User: The target is an EVE domain-containing protein from Cyanophyceae.

Target sequence: MNYWLFQANPNYYRLLDAIKELQEMPWLVTRYAKEIAVGDGVLVWMSGENAGVYAIAEVIEPPQILKEISDLDYWLDPNKFKKNRLHVKIRFIRKLIGQPLRRFELKYDRTLQNLLVIRAPNSTNFKVTPQEWERVYQLKG

Starting nanobody, numbered sequentially along the chain: DVQLQESGGGLVQAGGSLRLSCAASGSISSLKSIGWWRQAPGKEREFVARIRNSGRITLADSVKGRFTISIDSAENTLALQMNRLKPEDTAVYYCFAFRGRRYWGQGTQVTVSS

The two are predicted to dock like this:
């Protein structure tokens, strides 16, 4: 079982609305397509001013090319969706909208301060260590 | 389920105007969003306009300044006012609504002649 972090930019995607309103959603895969598998854990990260972990999820369908996505209504400009890109389907396990793990707080956690999204926040998909995953579950699981 | 029925399509000369309507089977206020997509011959369906339940309106760049989207609460209908129409606006226009999933109307043809 591997653990991942998926990042969305709220300037392009209404992530908080999607988390509130959906139980499952597709997520763009730009890296690690051969490693991401059903049953893997996912931390859902919002970038920007209020950056942090806003949900805990699991992979429920493997990476596949989608011509159409079910969550297109949450894109600020749906015509900017690019077809024929790999996506996984995730299911939310925990929704943390009211009590997210903010980047500010994580920077002072001995385990979570090393999250790749904090150190090098320039990707859509990041690896998460088992220790980081377990720490998030201790805090919010 | 949400049922949607478009009306108001037709033939119009370039530079002209047309008003589309969409009737919904339930209260529009119960929807997360409602709006319009279109599909020109030989092309894929593209987004035109949307109103979310917050009142926030989004228009595609290609129609900004020419199209206006609105809700008539008394009639429980969605409208699309299309001004300064161009031949490239020729398409089948679909009403759509979102509440957990997307619902589509049957479409209404708009043809803009030069």
């Amino acid at each position: 079982m591997n653990y991942w972090l998926f990042q969305a930019n709220p300037n392009y995607y209404r992530l908080l609305d999607a988390i509130k309103e959906l139980q499952e959603m597709p997520w763009l895969v730009t890296r690690y397509a051969k490693e991401i598998a059903v049953g893997d854990g996912v931390l859902v990260w919002m970038s920007g001013e209020n950056a942090g972990v806003y949900a805990i999820a699991e992979v429920i369908e493997p990476p596949q090319i989608l011509k159409e996505i079910s969550d297109l209504d949450y894109w600020l400009d749906p015509n900017k969706f690019k077809k024929n890109r790999l996506h996984v389907k995730i299911r939310f396990i925990r929704k943390l909208i009211g009590q997210p793990l903010r980047r500010f707080e994580l920077k002072y956690d001995r385990t979570l301060q090393n999250l790749l999204v904090i150190r090098a926040p320039n990707s859509t998909n990041f690896k998460v260590t088992p220790q980081e995953w377990e720490r998030v579950y201790q805090l919010k699981g | 389920d949400v049922q949607l029925q478009e009306s108001g399509g037709g033939l119009v000369q370039a530079g002209g105007s047309l008003r589309l309507s969409c009737a919904a089977s339930g209260s529009i206020s119960s929807l997360k969003s409602i709006g319009w997509w279109r599909q020109a011959p030989g092309k894929e369906r593209e987004f035109v306009a949307r109103i979310r339940n917050s009142g926030r309106i989004t228009l595609a760049d290609s129609v900004k300044g020419r199209f206006t989207i609105s809700i008539d609460s008394a009639e429980n209908t969605l409208a699309l006012q299309m001004n300064r129409l161009k031949p490239e606006d020729t398409a089948v226009y679909y009403c759509f609504a979102f509440r957990g999933r997307r619902y589509w109307g049957q479409g209404t043809q708009v043809t803009v002649s030069s």

Expert: All structures and binding outcomes here are predictions from modeled complexes, not measurements.

User: With K32A+S33Q in the binder, is binding to the target tightened or loosened?

Expert: Loosened, by the look of the prediction. In the starting design, our baseline, these CDR1 residues meet acidic side chains: Lys32 forms a salt bridge with target Glu21, and Ser33 hydrogen-bonds to target Asp73. The candidate has no reliable pose, so its contacts are unknown, and neither mutation can be blamed alone.

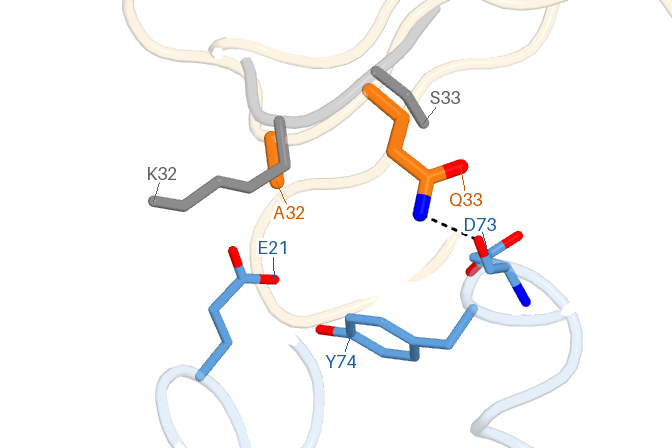
K32A+S33Q near target Glu21, Asp73 and Tyr74, with old side chains gray, new ones orange and target residues blue. Here and below, any dashes link polar atoms that lie close in one sampled model; the text follows the consensus of the predictions, so the two can differ.

User: Give a verdict on S33N+R50H: tighter, looser, or same binding?

Expert: Much looser, as predicted. In the baseline, Arg50 of CDR2 hydrogen-bonds to the backbone of target Asp73 and Trp75. Histidine may be too short to do that, but binder Ser33 changes too, and the modeled complex is too uncertain to separate the effects.

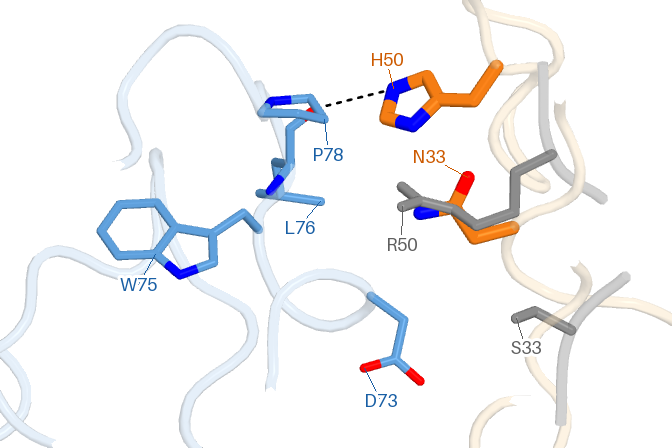
S33N+R50H beside target Asp73, Trp75, Leu76 and Pro78.

User: If the S33H variant were made, would it lose grip on the target?

Expert: Yes, its grip is expected to loosen. An imidazole ring replaces the small hydroxyl that bonds to target Asp73. It may not fit there, though no dependable pose shows this.

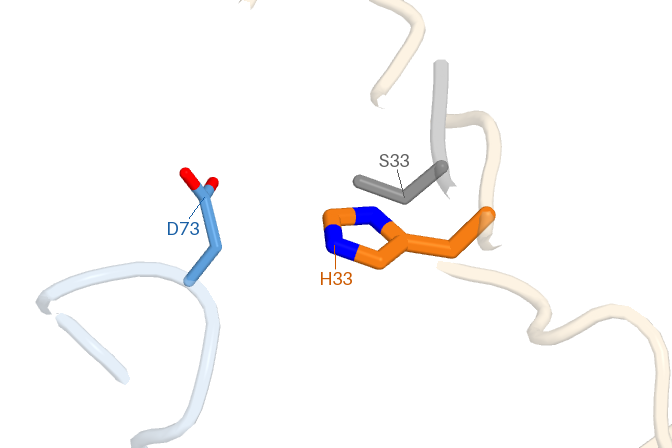
S33H next to target Asp73.

User: Does S33Y make this nanobody a better binder?

Expert: No, a far worse one in the prediction. Tyrosine keeps a hydroxyl but holds it much farther from the backbone, so it probably cannot reproduce serine's bond to target Asp73. Where this candidate sits is unresolved.

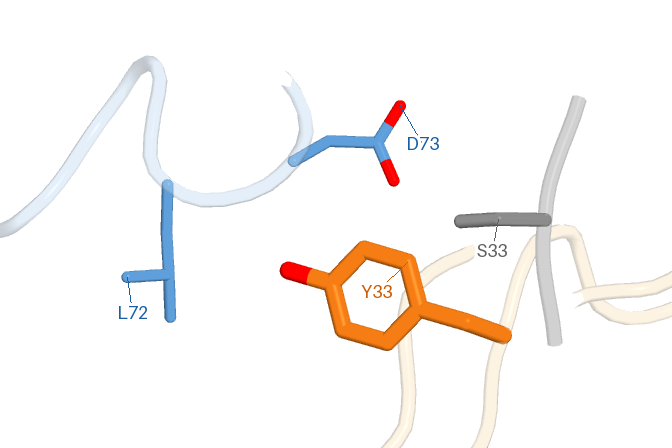
S33Y with target Leu72 and Asp73.

User: With S33V+R56N, is binding tightened or loosened?

Expert: Loosened, going by the model. Valine's side chain cannot hydrogen-bond to target Asp73. In CDR2, Arg56 lies against target Arg14, so neutral asparagine might ease a repulsion, but the pair shows no net benefit and yields no trustworthy contacts.

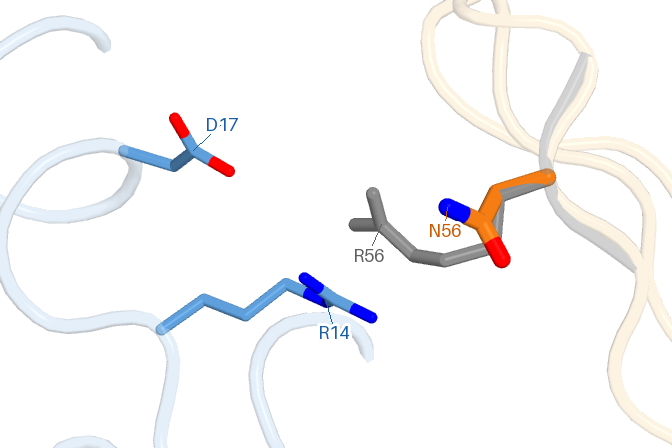
R56N laid onto the baseline's pose, near target Arg14 and Asp17.

User: What is the verdict on S33N alone: tighter, looser, or the same?

Expert: Predicted to be much looser. This mutation therefore does harm without R50H. Asparagine could in principle bond to target Asp73 as serine does, yet the candidate finds no convincing placement, suggesting that polarity alone is not enough.

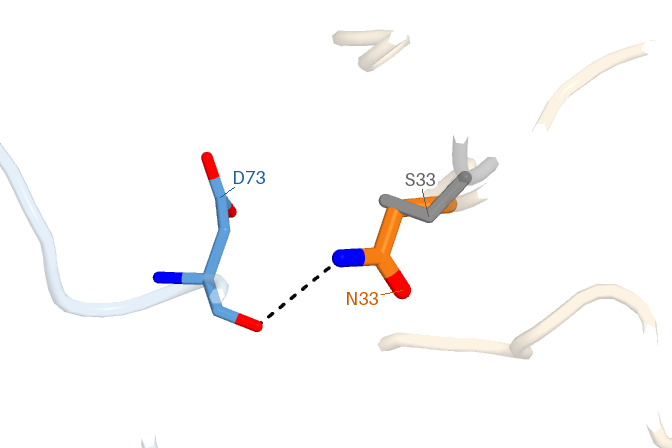
S33N alongside target Asp73.

User: Would an S33P variant lose grip on the target?

Expert: Yes, its modeled grip loosens greatly. Proline removes the hydroxyl that meets target Asp73 and constrains the CDR1 backbone. The pose is again uncertain, but every replacement tried here is bulkier than serine, so limited room is a plausible common cause.

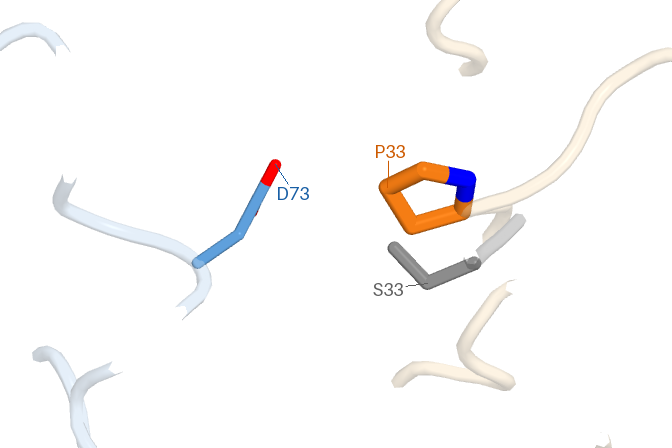
S33P by target Asp73.

User: Does R52W+T58N make it a better binder?

Expert: Yes, it is predicted to, and this candidate becomes the baseline. Both mutations are in CDR2. Arg52 forms salt bridges with target Glu21 and Asp73, but sits near the positive target Arg14. Trp52 gives up those bridges and rests against target Arg14 and Leu76. Asn58 also settles against that leucine, which Thr58 only grazes.

Elsewhere, binder Lys32 gains a salt bridge to target Asp17 while nearing Arg14, and binder Ser33 loses its bond to target Asp73, so that bond appears dispensable here. Trading repulsion for packing may explain the gain, though neither mutation is tried alone.

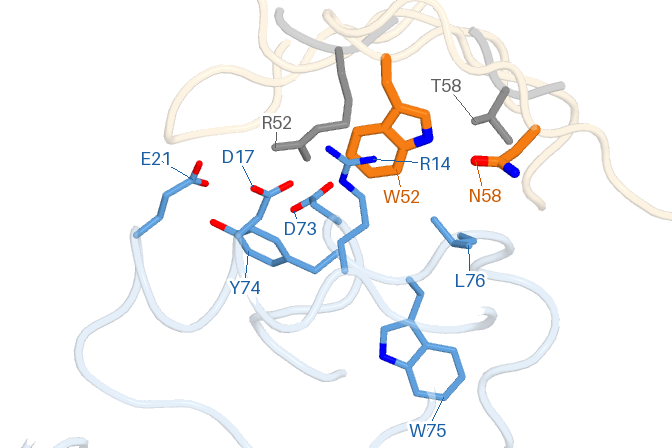
R52W+T58N among target Arg14, Glu21, Asp73 and Leu76.

User: With R50L+F98E, does binding tighten or loosen?

Expert: It loosens sharply in the prediction. Leucine cannot make binder Arg50's hydrogen bonds to the target backbone. In CDR3, Phe98 lies against target Asp73 and Tyr74, where glutamate would put one negative charge beside another. Either could hurt, and the candidate cannot be placed well enough to tell.

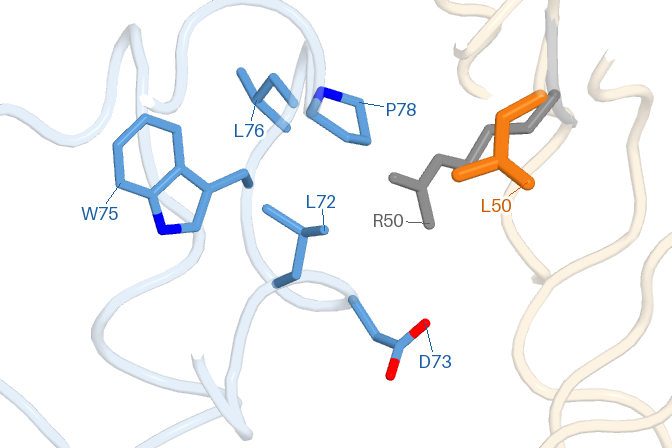
R50L overlaid on the baseline's pose, with target Asp73, Trp75, Leu76 and Pro78.

User: Give a verdict on S54D: tighter, looser, or the same?

Expert: Much tighter, as computed, so S54D joins R52W+T58N in the baseline. Ser54 in CDR2 hardly reaches target Arg14, whereas Asp54 forms a salt bridge with it. Binder Lys32 also no longer sits near that arginine. The gain probably comes from giving this positive target residue a negative partner.

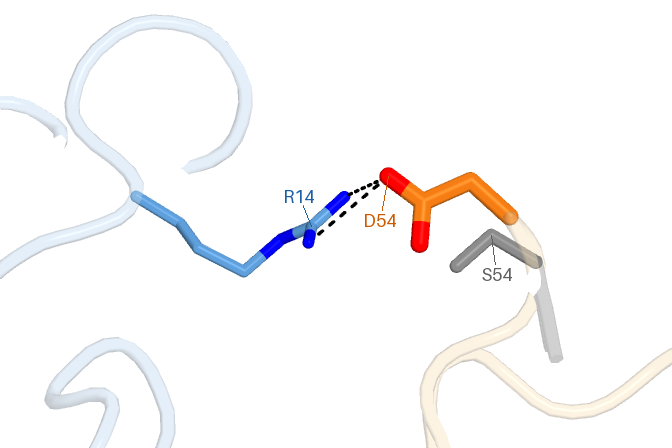
S54D facing target Arg14.

User: If W52Q were made, would the binder lose grip?

Expert: Yes, a great deal of it, the model suggests. Binder Trp52 now spans target Arg14, Tyr74 and Leu76. Gln52 still touches the arginine and even hydrogen-bonds to it, but leaves the other two, while binder Arg50 rearranges its contacts. A hydrogen bond seems a poor substitute for the broad aromatic surface.

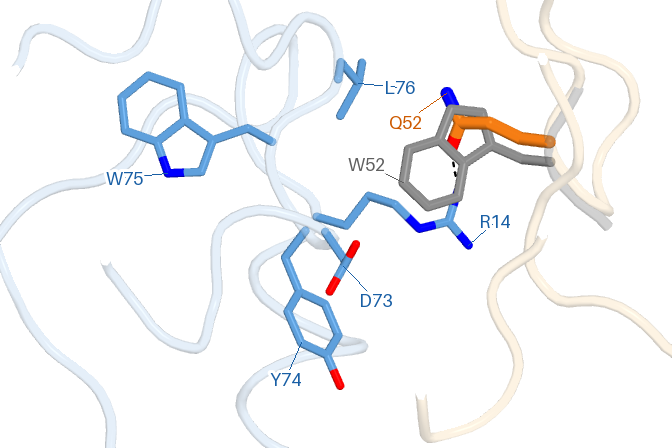
W52Q amid target Arg14, Tyr74 and Leu76.

User: Does K32E make it a better binder?

Expert: No, it is predicted to be far worse. Binder Lys32 forms salt bridges with target Asp17 and Glu21. Glutamate loses both and places its own negative charge near Glu21, apparently turning attraction into repulsion.

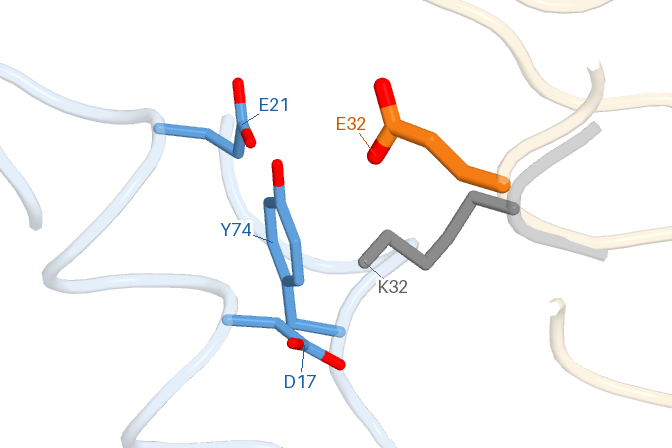
K32E near target Asp17, Glu21 and Tyr74.

User: With D54Y, is binding tightened or loosened?

Expert: Greatly loosened, by the look of the model. Binder Tyr54 leans on target Arg14, but Asp54's salt bridge is gone. Aromatic rings can pair well with arginine, yet at this position charge seems to matter more.

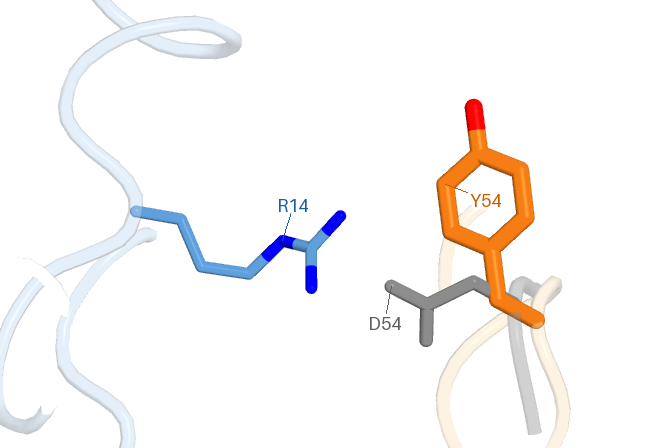
D54Y beside target Arg14.

User: And the verdict on K32N: tighter, looser, or the same?

Expert: Much looser in the prediction. Binder Asn32 hydrogen-bonds to target Glu21, but cannot replace lysine's salt bridges to that residue and Asp17. Since a neutral side chain also fares badly, K32E's result likely reflects the missing positive charge as well as any repulsion.

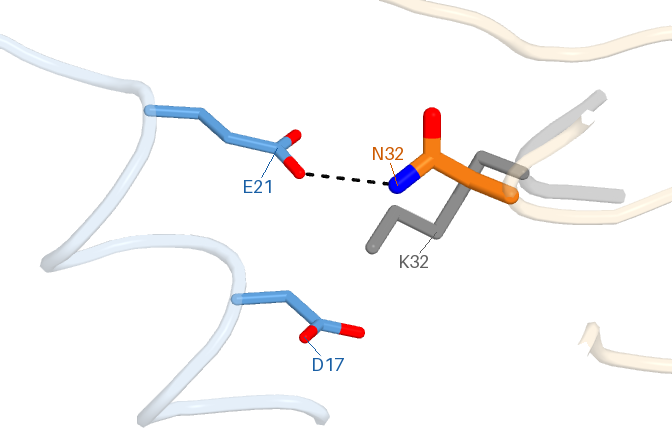
K32N with target Asp17 and Glu21.

User: Would the F98S variant lose grip on the target?

Expert: Yes, its computed grip weakens. Binder Phe98 covers target Asp73 and Tyr74, while the small Ser98 only brushes the aspartate. Lost packing is the likely cause, and binder Lys32 and Arg56 also end up near the like-charged target Arg14.

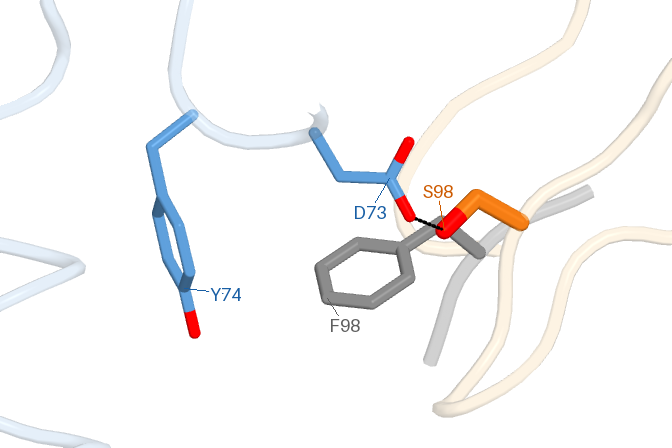
F98S next to target Asp73 and Tyr74.

User: Does R50K make it a better binder?

Expert: Yes, according to the prediction, and it is carried into the baseline. Binder Arg50 bonds to the backbone of target Asp73 and Trp75 and touches Pro78. Lys50 keeps the charge and the Trp75 bond, drops the other contacts, and lies against target Leu76. Binder Lys32 also returns to the vicinity of target Arg14. The slimmer lysine may fit more easily, but the contacts do not clearly explain the gain.

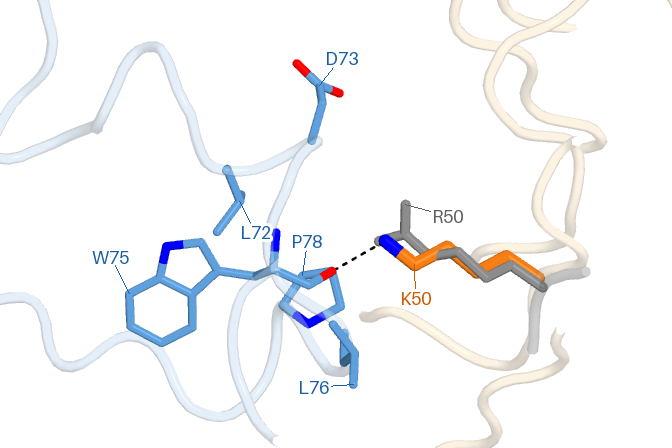
R50K alongside target Asp73, Trp75, Leu76 and Pro78.

User: With D54W, is binding tightened or loosened?

Expert: Loosened by a wide margin, as modeled. Binder Trp54 rests on target Arg14 without the salt bridge, and a new contact between binder Trp37 and target Leu72 does not make up for it. As with tyrosine, the missing negative charge is the likely reason.

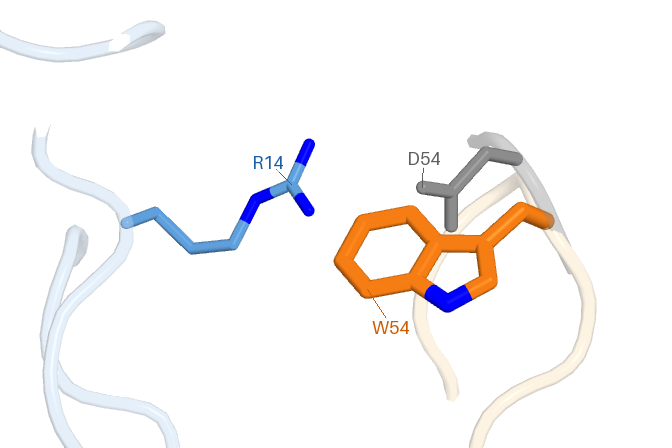
D54W by target Arg14.

User: Which design comes out best overall?

Expert: The one carrying R50K+R52W+S54D+T58N, all in CDR2. It is predicted to bind far better than the starting design, and its interface is modeled with confidence.

Its sequence: DVQLQESGGGLVQAGGSLRLSCAASGSISSLKSIGWWRQAPGKEREFVAKIWNDGRINLADSVKGRFTISIDSAENTLALQMNRLKPEDTAVYYCFAFRGRRYWGQGTQVTVSS

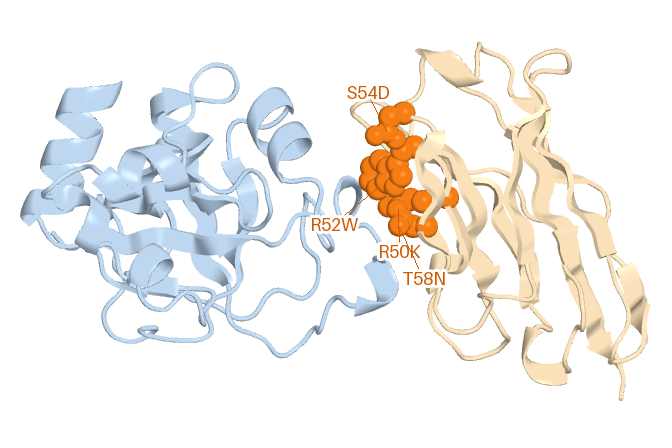
The whole final complex, with the target pale blue, the binder pale orange and the side chains of R50K+R52W+S54D+T58N as orange spheres.

User: What does this target want from a binder?

Expert: The predictions favor matched charges around aromatic packing. Binder position 32 wants a positive side chain for target Asp17 and Glu21, and position 54 a negative one for target Arg14. Tryptophan at 52 covers target Arg14, Tyr74 and Leu76, while phenylalanine at 98 covers target Asp73 and Tyr74. Lysine is preferred to arginine at 50, where it reaches the backbone of target Trp75. Binder Asn58 touches target Leu76, though its own contribution is unknown.

The model also places framework Trp37 and Phe47 against target Pro78, and pairs binder Glu44, Asp61 and Arg102 with target Lys83, Lys80 and Asp73, respectively. No mutation tests those contacts.

The predictions disfavor neutralizing or reversing the charge at binder position 32, swapping the acid at 54 for an aromatic ring, and replacing the rings at 52 or 98 with smaller polar groups. They also favor keeping serine at 33, where every larger replacement tried in the starting design fares worse.